Designing a minibinder against Cyclin I family member 2

The binder covers a long, mostly helical surface on Cyclin I family member 2. The patch runs from the helix near the start of the target chain across several neighboring helices and loops, mixing nonpolar side chains with charged ones. Lying over it is an 82-residue minibinder made of two helices and a tail.

Target sequence: MKNPEAAEGRRLVGLLEAALVREARLWKIPILKNGCIQGTDISSLQHQQVILWLGEMSRLFVFCPETYALGVCVLNRMLSTVKAQTKYLKCMAFTSLVLAAKINEEDEVIGSVKDLVVQSGCNFSTAEILRMERIILDKLHWDLYTATPVDFIHIVSHRSTH

Starting binder: NEWFRLMKIRRRLLREFRDLTRRNEAAIDAGPSPANRRARAELLAQLRDTHAAIEEVRRQIRRAGERERRRGRRFFDDYFFN

In silico complex, binder last:
Amino acid sequence: MKNPEAAEGRRLVGLLEAALVREARLWKIPILKNGCIQGTDISSLQHQQVILWLGEMSRLFVFCPETYALGVCVLNRMLSTVKAQTKYLKCMAFTSLVLAAKINEEDEVIGSVKDLVVQSGCNFSTAEILRMERIILDKLHWDLYTATPVDFIHIVSHRSTH
Amino acid sequence: NEWFRLMKIRRRLLREFRDLTRRNEAAIDAGPSPANRRARAELLAQLRDTHAAIEEVRRQIRRAGERERRRGRRFFDDYFFN
């Protein structure tokens, strides 16, 4: 190694990358059984549709890609952890995105949960969303500090932007 | 809530680390010179400090999450589920 300062910088990047990759392995994708998420009546199509709908909401709220990615990961981890009823799928998904935004977005972007519910055009109550938020945090043991694939890409791929 | 505050600090530190990495690679690409050598040394020191801060905040997040889990144990757990 000709330049020890360069080697040390790359080593620090490598250590953080390794830690983030290890954390990313904790994110699960729901297991399908008989065309449905295991333990539920939620079909693969319904799952895909709600993820696409979260994308529409993320764009509407002008959330960054990291926020959308985290929201999808939180939703999928919940679907792998609990036997969710289909009628609560949209509420759980929306709340997962709200929680992701509270972690990843500036307070000015979010405003309030009430504002997000109104903007969504859905008939959720604010109380409903806040109750689901606490349930998600408790079921996932407040372990949402793990990296998403988008976090990893941002650290490694900073040179790929034009 | 302290857990949310710490999670936001983690995100800020990760962005700072990414920016420092970008600047460090640019300094390496610029080649050796006395002025560039000092700039690279300063960037490396900042990378070390930011890395250490990220690791510390990750520990703090774990502790805050443990406190929140203990507070929530007296709640019903399955309000919306089968």
């Amino acid at each position: 190694m000709k330049n020890p300062e360069a080697a040390e910088g790359r080593r620090l990047v490598g250590l953080l990358e390794a830690a983030l990759v290890r954390e990313a392995r904790l994110w699960k994708i729901p297991i399908l059984k008989n065309g449905c998420i295991q333990g539920t009546d939620i079909s693969s199509l319904q799952h895909q549709q709600v993820i696409l709908w979260l994308g529409e909401m993320s764009r509407l709220f002008v959330f960054c890609p990291e926020t959308y990615a985290l929201g999808v990961c939180v939703l999928n981890r919940m679907l792998s952890t609990v036997k969710a009823q289909t009628k609560y799928l949209k509420c759980m998904a929306f709340t997962s995105l709200v929680l992701a935004a509270k972690i990843n977005e500036e307070d000015e972007v979010i405003g309030s949960v009430k504002d997000l519910v109104v903007q969504s055009g859905c008939n959720f109550s604010t109380a409903e969303i806040l109750r689901m938020e606490r349930i998600i945090l408790d079921k996932l043991h407040w372990d949402l500090y793990t990296a998403t694939p988008v976090d990893f890409i941002h650290i490694v791929s900073h040179r790929s932007t034009h | 809530n302290e857990w949310f505050r710490l999670m936001k600090i983690r995100r800020r530190l990760l962005r700072e680390f990414r920016d420092l990495t970008r600047r460090n690679e640019a300094a390496i690409d610029a080649g050796p010179s006395p002025a560039n050598r000092r700039a690279r040394a300063e960037l490396l020191a900042q990378l070390r400090d930011t890395h250490a801060a990220i690791e510390e905040v990750r520990r703090q997040i774990r502790r805050a999450g443990e406190r929140e889990r203990r507070r929530g144990r007296r709640f019903f757990d399955d309000y919306f589920f089968n």

Every structure here is a model, and every gain, loss or tie is a computed estimate, not a measurement. Each design is built from and compared with the current lead, initially the starting binder. Substitutions always refer to the binder.

What does E to R at position 55 do? This glutamate, on the second helix, has no steady contact with the target.

Prediction: Computed binding holds level. The arginine finds no partner either, which may be why reversing the charge matters so little. Salt bridges appear elsewhere, but the lead stays the same.

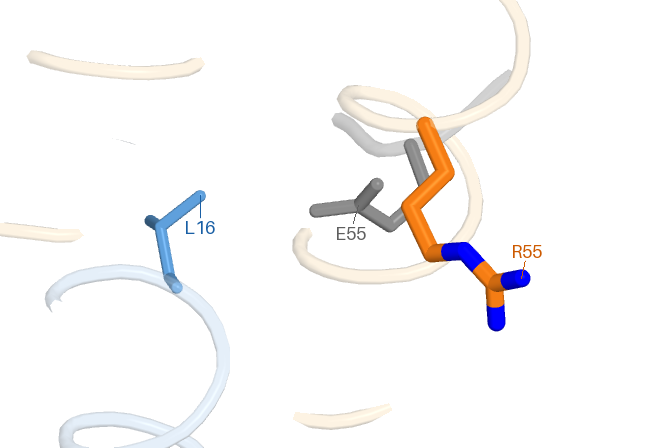
E to R at position 55 near target L16, with the old side chain in gray, the new one in orange and target residues in blue. In every panel, a dashed line is a polar contact in that particular model; the discussion ignores those that don't recur across predictions.

How about R to K at position 40, where the second helix only grazes target N3?

Prediction: The two designs finish about even. Lysine keeps the positive charge and now rests against target H158 with a hydrogen bond, but this brings no net benefit and is not kept.

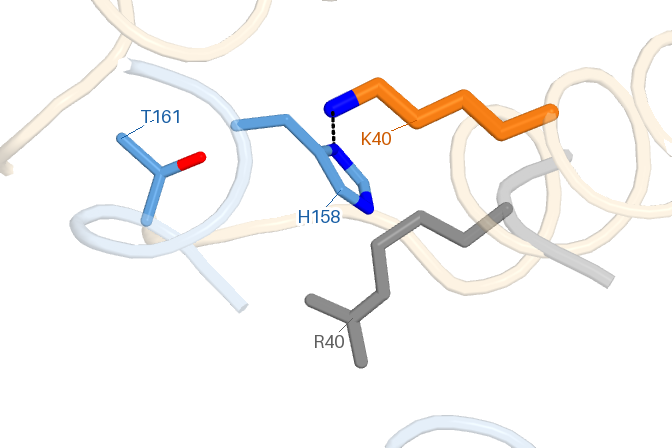
R to K at position 40 with target H158 and T161, the old binder overlaid on the new pose.

What happens with F to L at position 4, K to E at position 8 and R to D at position 58 together? On the first helix, F4 packs against target L99, K102 and L137, while K8 touches target I103, hydrogen-bonds to the E105 backbone and pairs with D107. R58, on the second helix, forms a salt bridge with target E23.

Prediction: This design comes out behind. The smaller L4 reaches only target K102 and I103, E8 puts a negative charge beside target D107, and D58 has no partner. Lost packing and repulsion are both plausible causes, but the three substitutions cannot be separated.

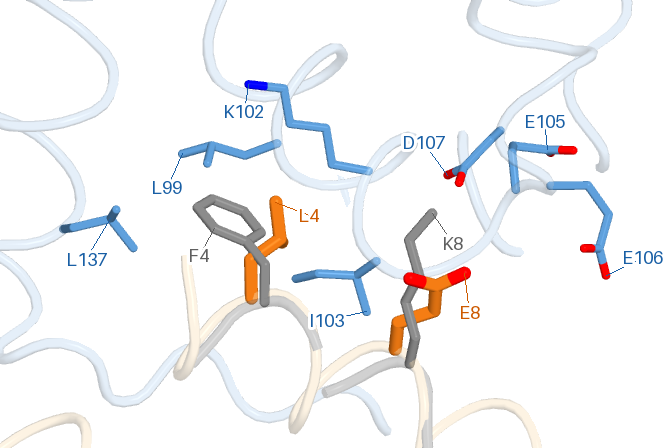
K to E at position 8 and F to L at position 4, with target L99, K102, I103, D107 and L137.

What about H to L at position 51? The histidine, midway along the second helix, sits against target L12.

Prediction: Computed binding goes up, and this becomes the current lead. The leucine packs against target L15 and L16. A nonpolar side chain probably suits this row of leucines better than histidine, whose ring nitrogens need hydrogen-bond partners when buried.

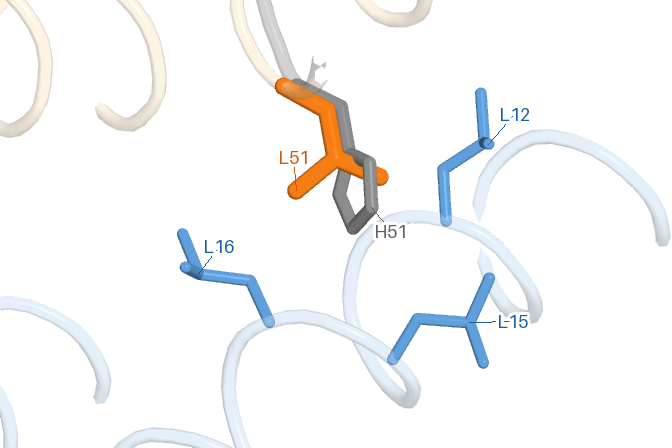
H to L at position 51, with target L12, L15 and L16.

Does R to A at position 58, which removes the side chain that pairs with target E23, make a difference?

Prediction: Hardly any, and the lead is unchanged. Alanine makes no steady contact, so the salt bridge appears dispensable. Charge pairs on a protein surface often add little because water competes for both partners.

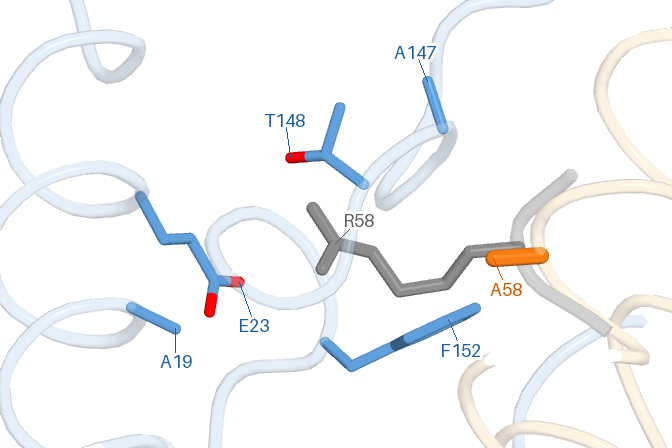
R to A at position 58, with target E23 and its neighbors A19, A147, T148 and F152.

In the tail, F80 lies against target Y88, R131, M132 and I135. What follows from F to M at position 80?

Prediction: The result is roughly a tie, so the lead keeps its phenylalanine. Methionine retains the packing on target Y88, and its backbone hydrogen-bonds to target Q85, perhaps offsetting the contacts it gives up.

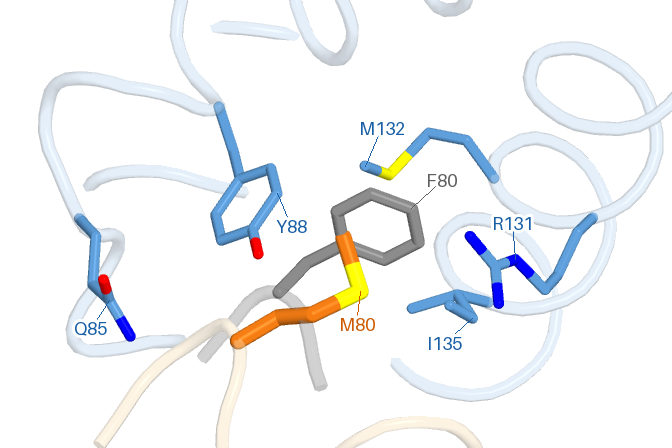
F to M at position 80, with target Q85, Y88, R131, M132 and I135.

What if W to L at position 3, R to F at position 18 and R to H at position 37 are combined? W3, at the start of the first helix, sits among target I103, L137, W142 and L144 and hydrogen-bonds to the W142 backbone. Further along, R18 touches target F152, while R37 on the second helix brushes target E5.

Prediction: The design falls far behind, with no reliable placement on the target and so no new contacts to interpret. Shrinking the well-packed tryptophan is a natural suspect, though either arginine substitution could contribute.

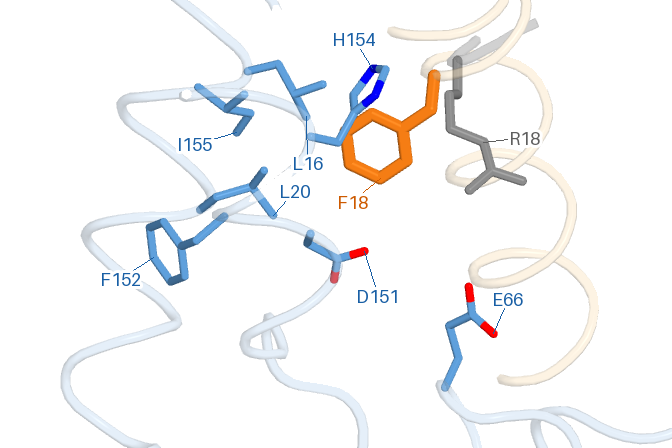
R to F at position 18, with target residues including L16, L20, E66 and F152.

And W to R at position 3 alone, replacing that same ring beside target W142 and L144?

Prediction: Computed binding drops sharply, and again the binder has no convincing position. This time one substitution is responsible. A flexible, charged side chain is probably a poor replacement for a broad ring in a largely nonpolar pocket.

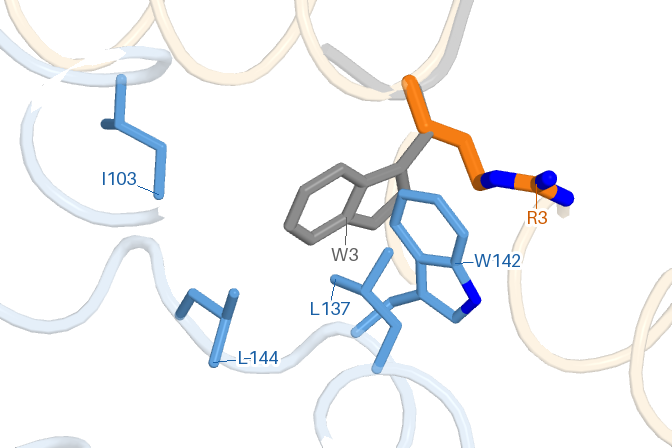
W to R at position 3, with target I103, L137, W142 and L144.

How does F to Y at position 80 fare? It adds a hydroxyl to the ring that contacts target Y88, R131, M132 and I135.

Prediction: It comes out ahead and takes over as the current lead. Tyrosine packs against the same residues, so its own contacts do not explain the gain. Elsewhere, binder R10 acquires a hydrogen bond to target T146, and binder F81 picks up target K139 while leaving A84 and M132.

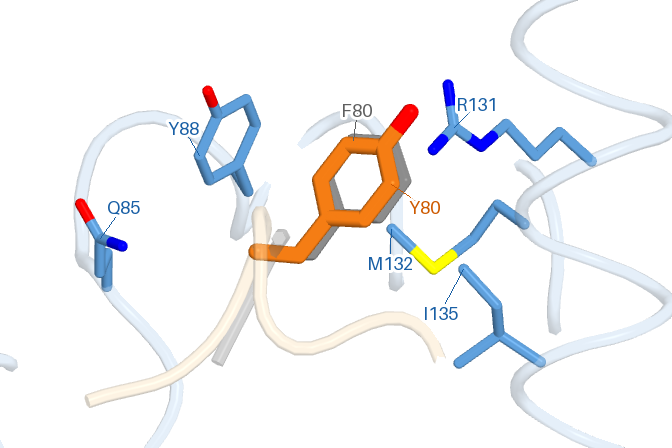
F to Y at position 80, with target Q85, Y88, R131, M132 and I135.

What comes of T to S at position 21, L to H at position 51 and Y to F at position 80? T21 on the first helix touches target V13, L51 meets target L15 and L16, and Y80 covers the patch around target Y88 and I135.

Prediction: Computed binding goes down a long way, and the binder shifts. S21 loses contact and H51 only skims target Y145, although F80 keeps most of its packing. Undoing both earlier gains likely accounts for some of the fall, and the share due to serine is unknown.

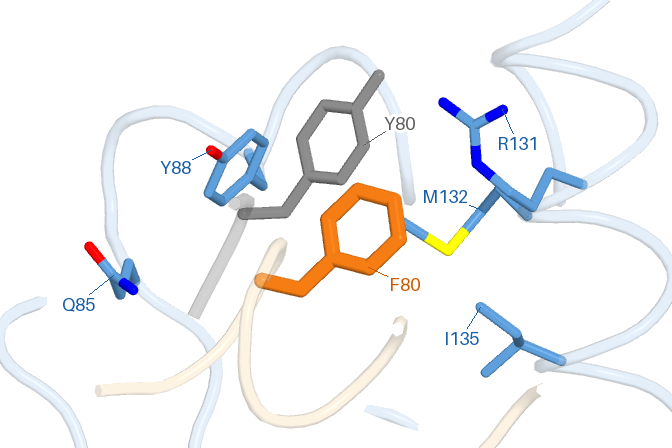
Y to F at position 80, with target Q85, Y88, R131, M132 and I135.

Late in the second helix, E68 leans on target W142. What is the effect of E to K at position 68?

Prediction: The lysine version trails the lead. It still touches W142, but places a positive charge near target R134, which the glutamate paired with in the starting model. The less compatible charge may be the cost.

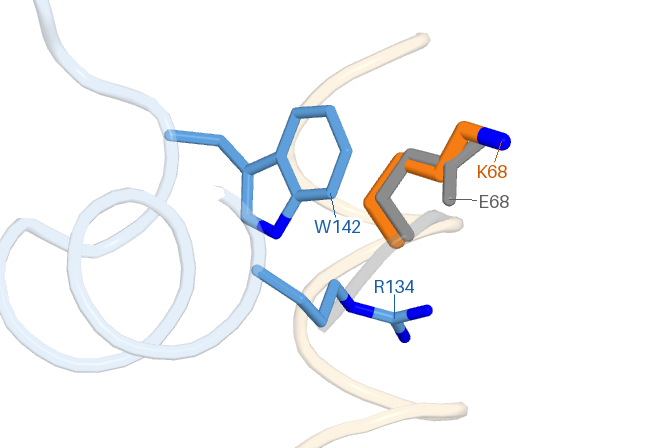
E to K at position 68, with target R134 and W142.

What does F to Y at position 81 do? This tail residue nestles among target M78, V82, M92, I135 and K139.

Prediction: Computed binding goes down. Y81 makes no steady contact, and binder Y80 loses target R131 and I135 as well. The mostly nonpolar pocket probably has no room or partner for a hydroxyl, so the substitution that helps one position earlier hurts here.

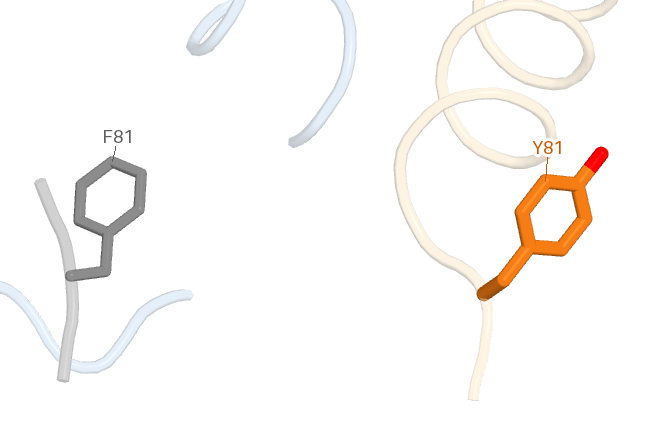
F to Y at position 81, with the old binder overlaid on the new pose and no target residue near enough to show.

How about Y to S at position 80, removing the ring that rests on target Y88, R131, M132 and I135?

Prediction: Serine comes out behind and has no lasting contact with the target. Since methionine and phenylalanine perform alike here and tyrosine does better, a hydroxyl seems useful only on a side chain large enough to pack.

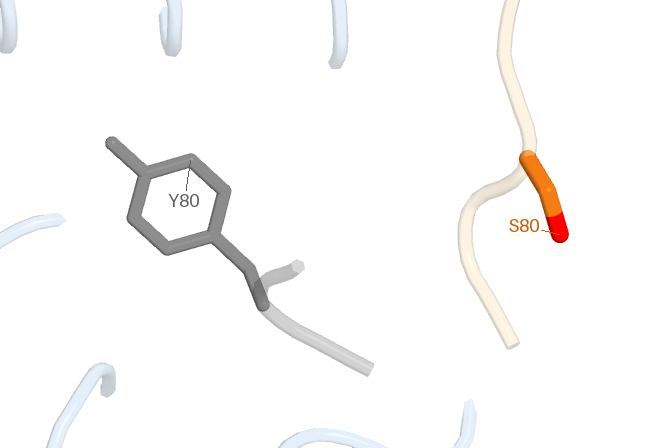
Y to S at position 80, with the old binder overlaid on the new pose and no target residue within drawing range.

What happens with R to M at position 18, R to E at position 37 and G to E at position 65? In the current lead, R18 forms a salt bridge with target E66. On the second helix, R37 just reaches target E5 and G65 just reaches target W142.

Prediction: The combination loses ground and the binder moves. M18 and E37 make no steady contacts, while E65 hydrogen-bonds to target W142 but sits near the like charge of target D138. Binder L14 and F17 also lose packing on the target's first helix. The added negative charge may be unwelcome, but no single substitution can be blamed.

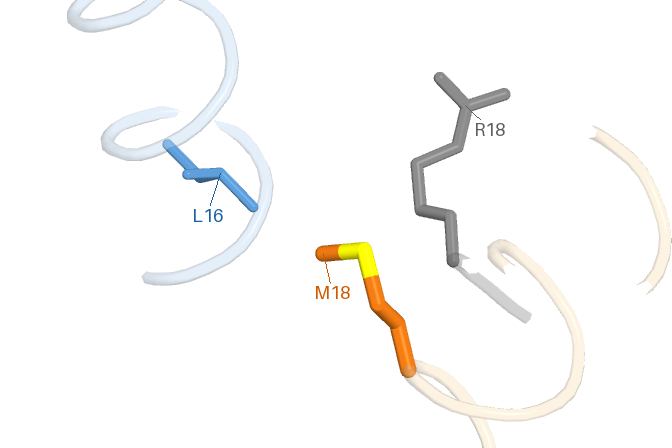
R to M at position 18 with target L16, the old binder overlaid on the new pose.

L47, on the second helix, makes only light contact with target L12. What about L to E at position 47?

Prediction: Computed binding falls. The glutamate skims target G9 and L12, neither of which can balance its charge. Even a lightly touching position seems to prefer a nonpolar side chain when it faces this stretch.

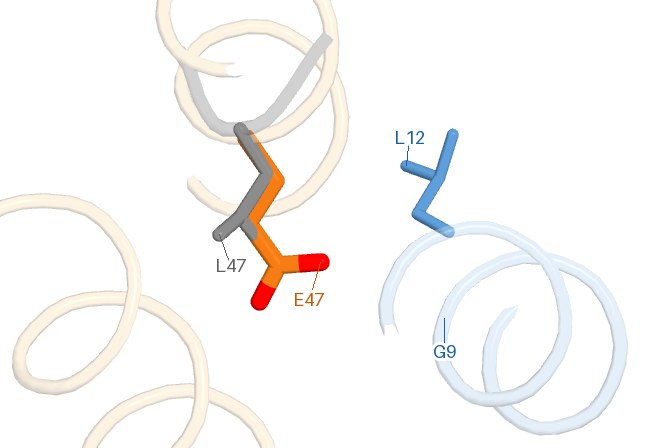
L to E at position 47, with target G9 and L12.

What follows from N to I at position 82? The binder's terminal residue makes a backbone-to-backbone hydrogen bond with target K83.

Prediction: This design ranks behind the lead. Isoleucine packs against target M132 and I135, but the K83 bond disappears, as do hydrogen bonds from binder R10 and R11. The new packing may come at the price of unsettling the rest of the interface.

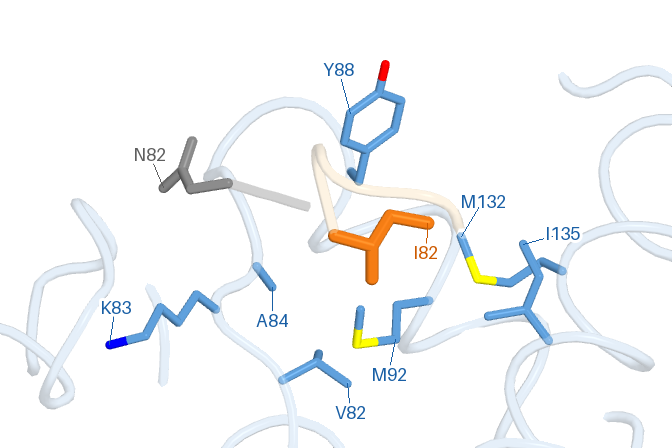
N to I at position 82, with target residues including K83, M132 and I135.

What is the effect of R to Y at position 10, R to F at position 11 and I to L at position 61? On the first helix, R10 pairs with target E23 and hydrogen-bonds to T146, while R11 contacts target N104 and pairs with E106. I61, on the second helix, has no steady contact.

Prediction: Computed binding rises, making this the current lead. F11 settles against target L70, I103 and F152, and both Y10 and L61 pack on target Y145. Covering this nonpolar surface probably outweighs the lost salt bridges, though the credit belongs to the three substitutions as a group.

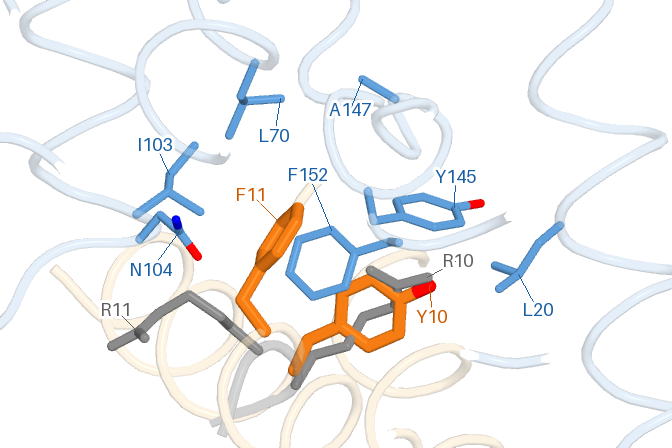
R to F at position 11 and R to Y at position 10, with target residues including L70, I103, Y145 and F152.

How does K to W at position 8 fare? The lysine lies along target I103 and forms a salt bridge with target D107.

Prediction: It lands far behind, and the model offers no trustworthy bound arrangement. Tryptophan removes the charge pairing and may be too bulky for the site. The earlier design with glutamate here also lost, which is consistent with a preference for a slender, positive side chain.

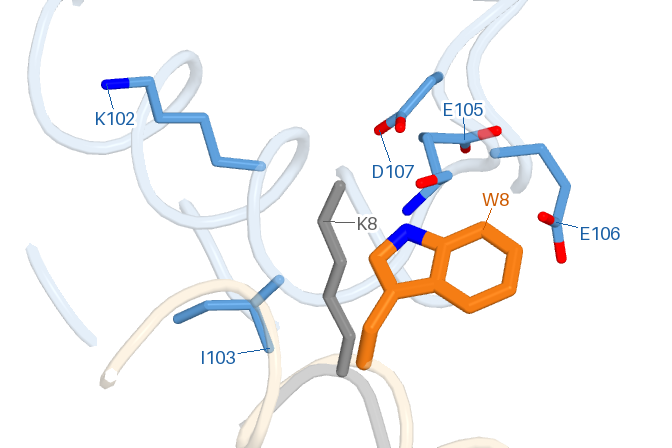
K to W at position 8 with target K102, I103, E105, E106 and D107, the variant overlaid on the earlier design's pose.

The best design overall therefore carries H to L at position 51, F to Y at position 80, R to Y at position 10, R to F at position 11 and I to L at position 61. It comes out far ahead of the starting binder in the prediction, with a confidently modelled interface.

Final binder: NEWFRLMKIYFRLLREFRDLTRRNEAAIDAGPSPANRRARAELLAQLRDTLAAIEEVRRQLRRAGERERRRGRRFFDDYYFN

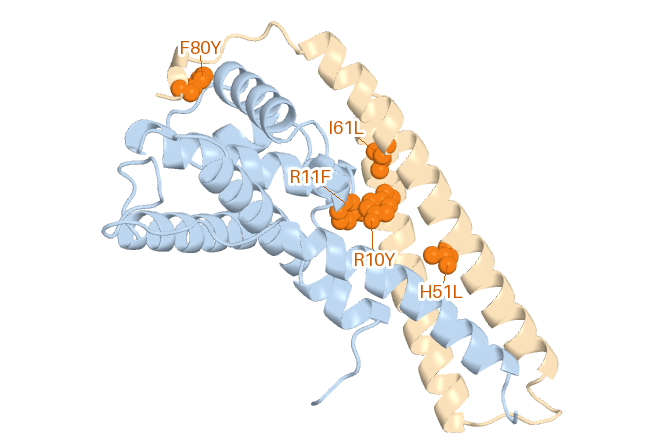
The final complex, with the target in pale blue, the binder in pale orange and side chains that differ from the start as orange spheres.

The predictions favor a binder that covers this target's nonpolar patches with well-fitted side chains. That means tryptophan at position 3 against target L137, W142 and L144, and leucine at 51 against the leucines of the target's first helix. In the tail, they favor tyrosine at 80 on target Y88, M132 and I135, and phenylalanine at 81 in the pocket by target M78 and M92. Aromatic residues at 10 and 11 with leucine at 61 are favored as a set, covering target L70, I103, Y145 and F152.

Among the polar positions, the models prefer lysine at 8 beside target D107, glutamate at 68 near target R134, and asparagine over isoleucine at 82. Positions 40, 55 and 58 tolerate the single substitutions tried. The predictions argue against putting charge at 3 or 47, a bulky ring at 8, a small side chain at 80 or a hydroxyl on the ring at 81.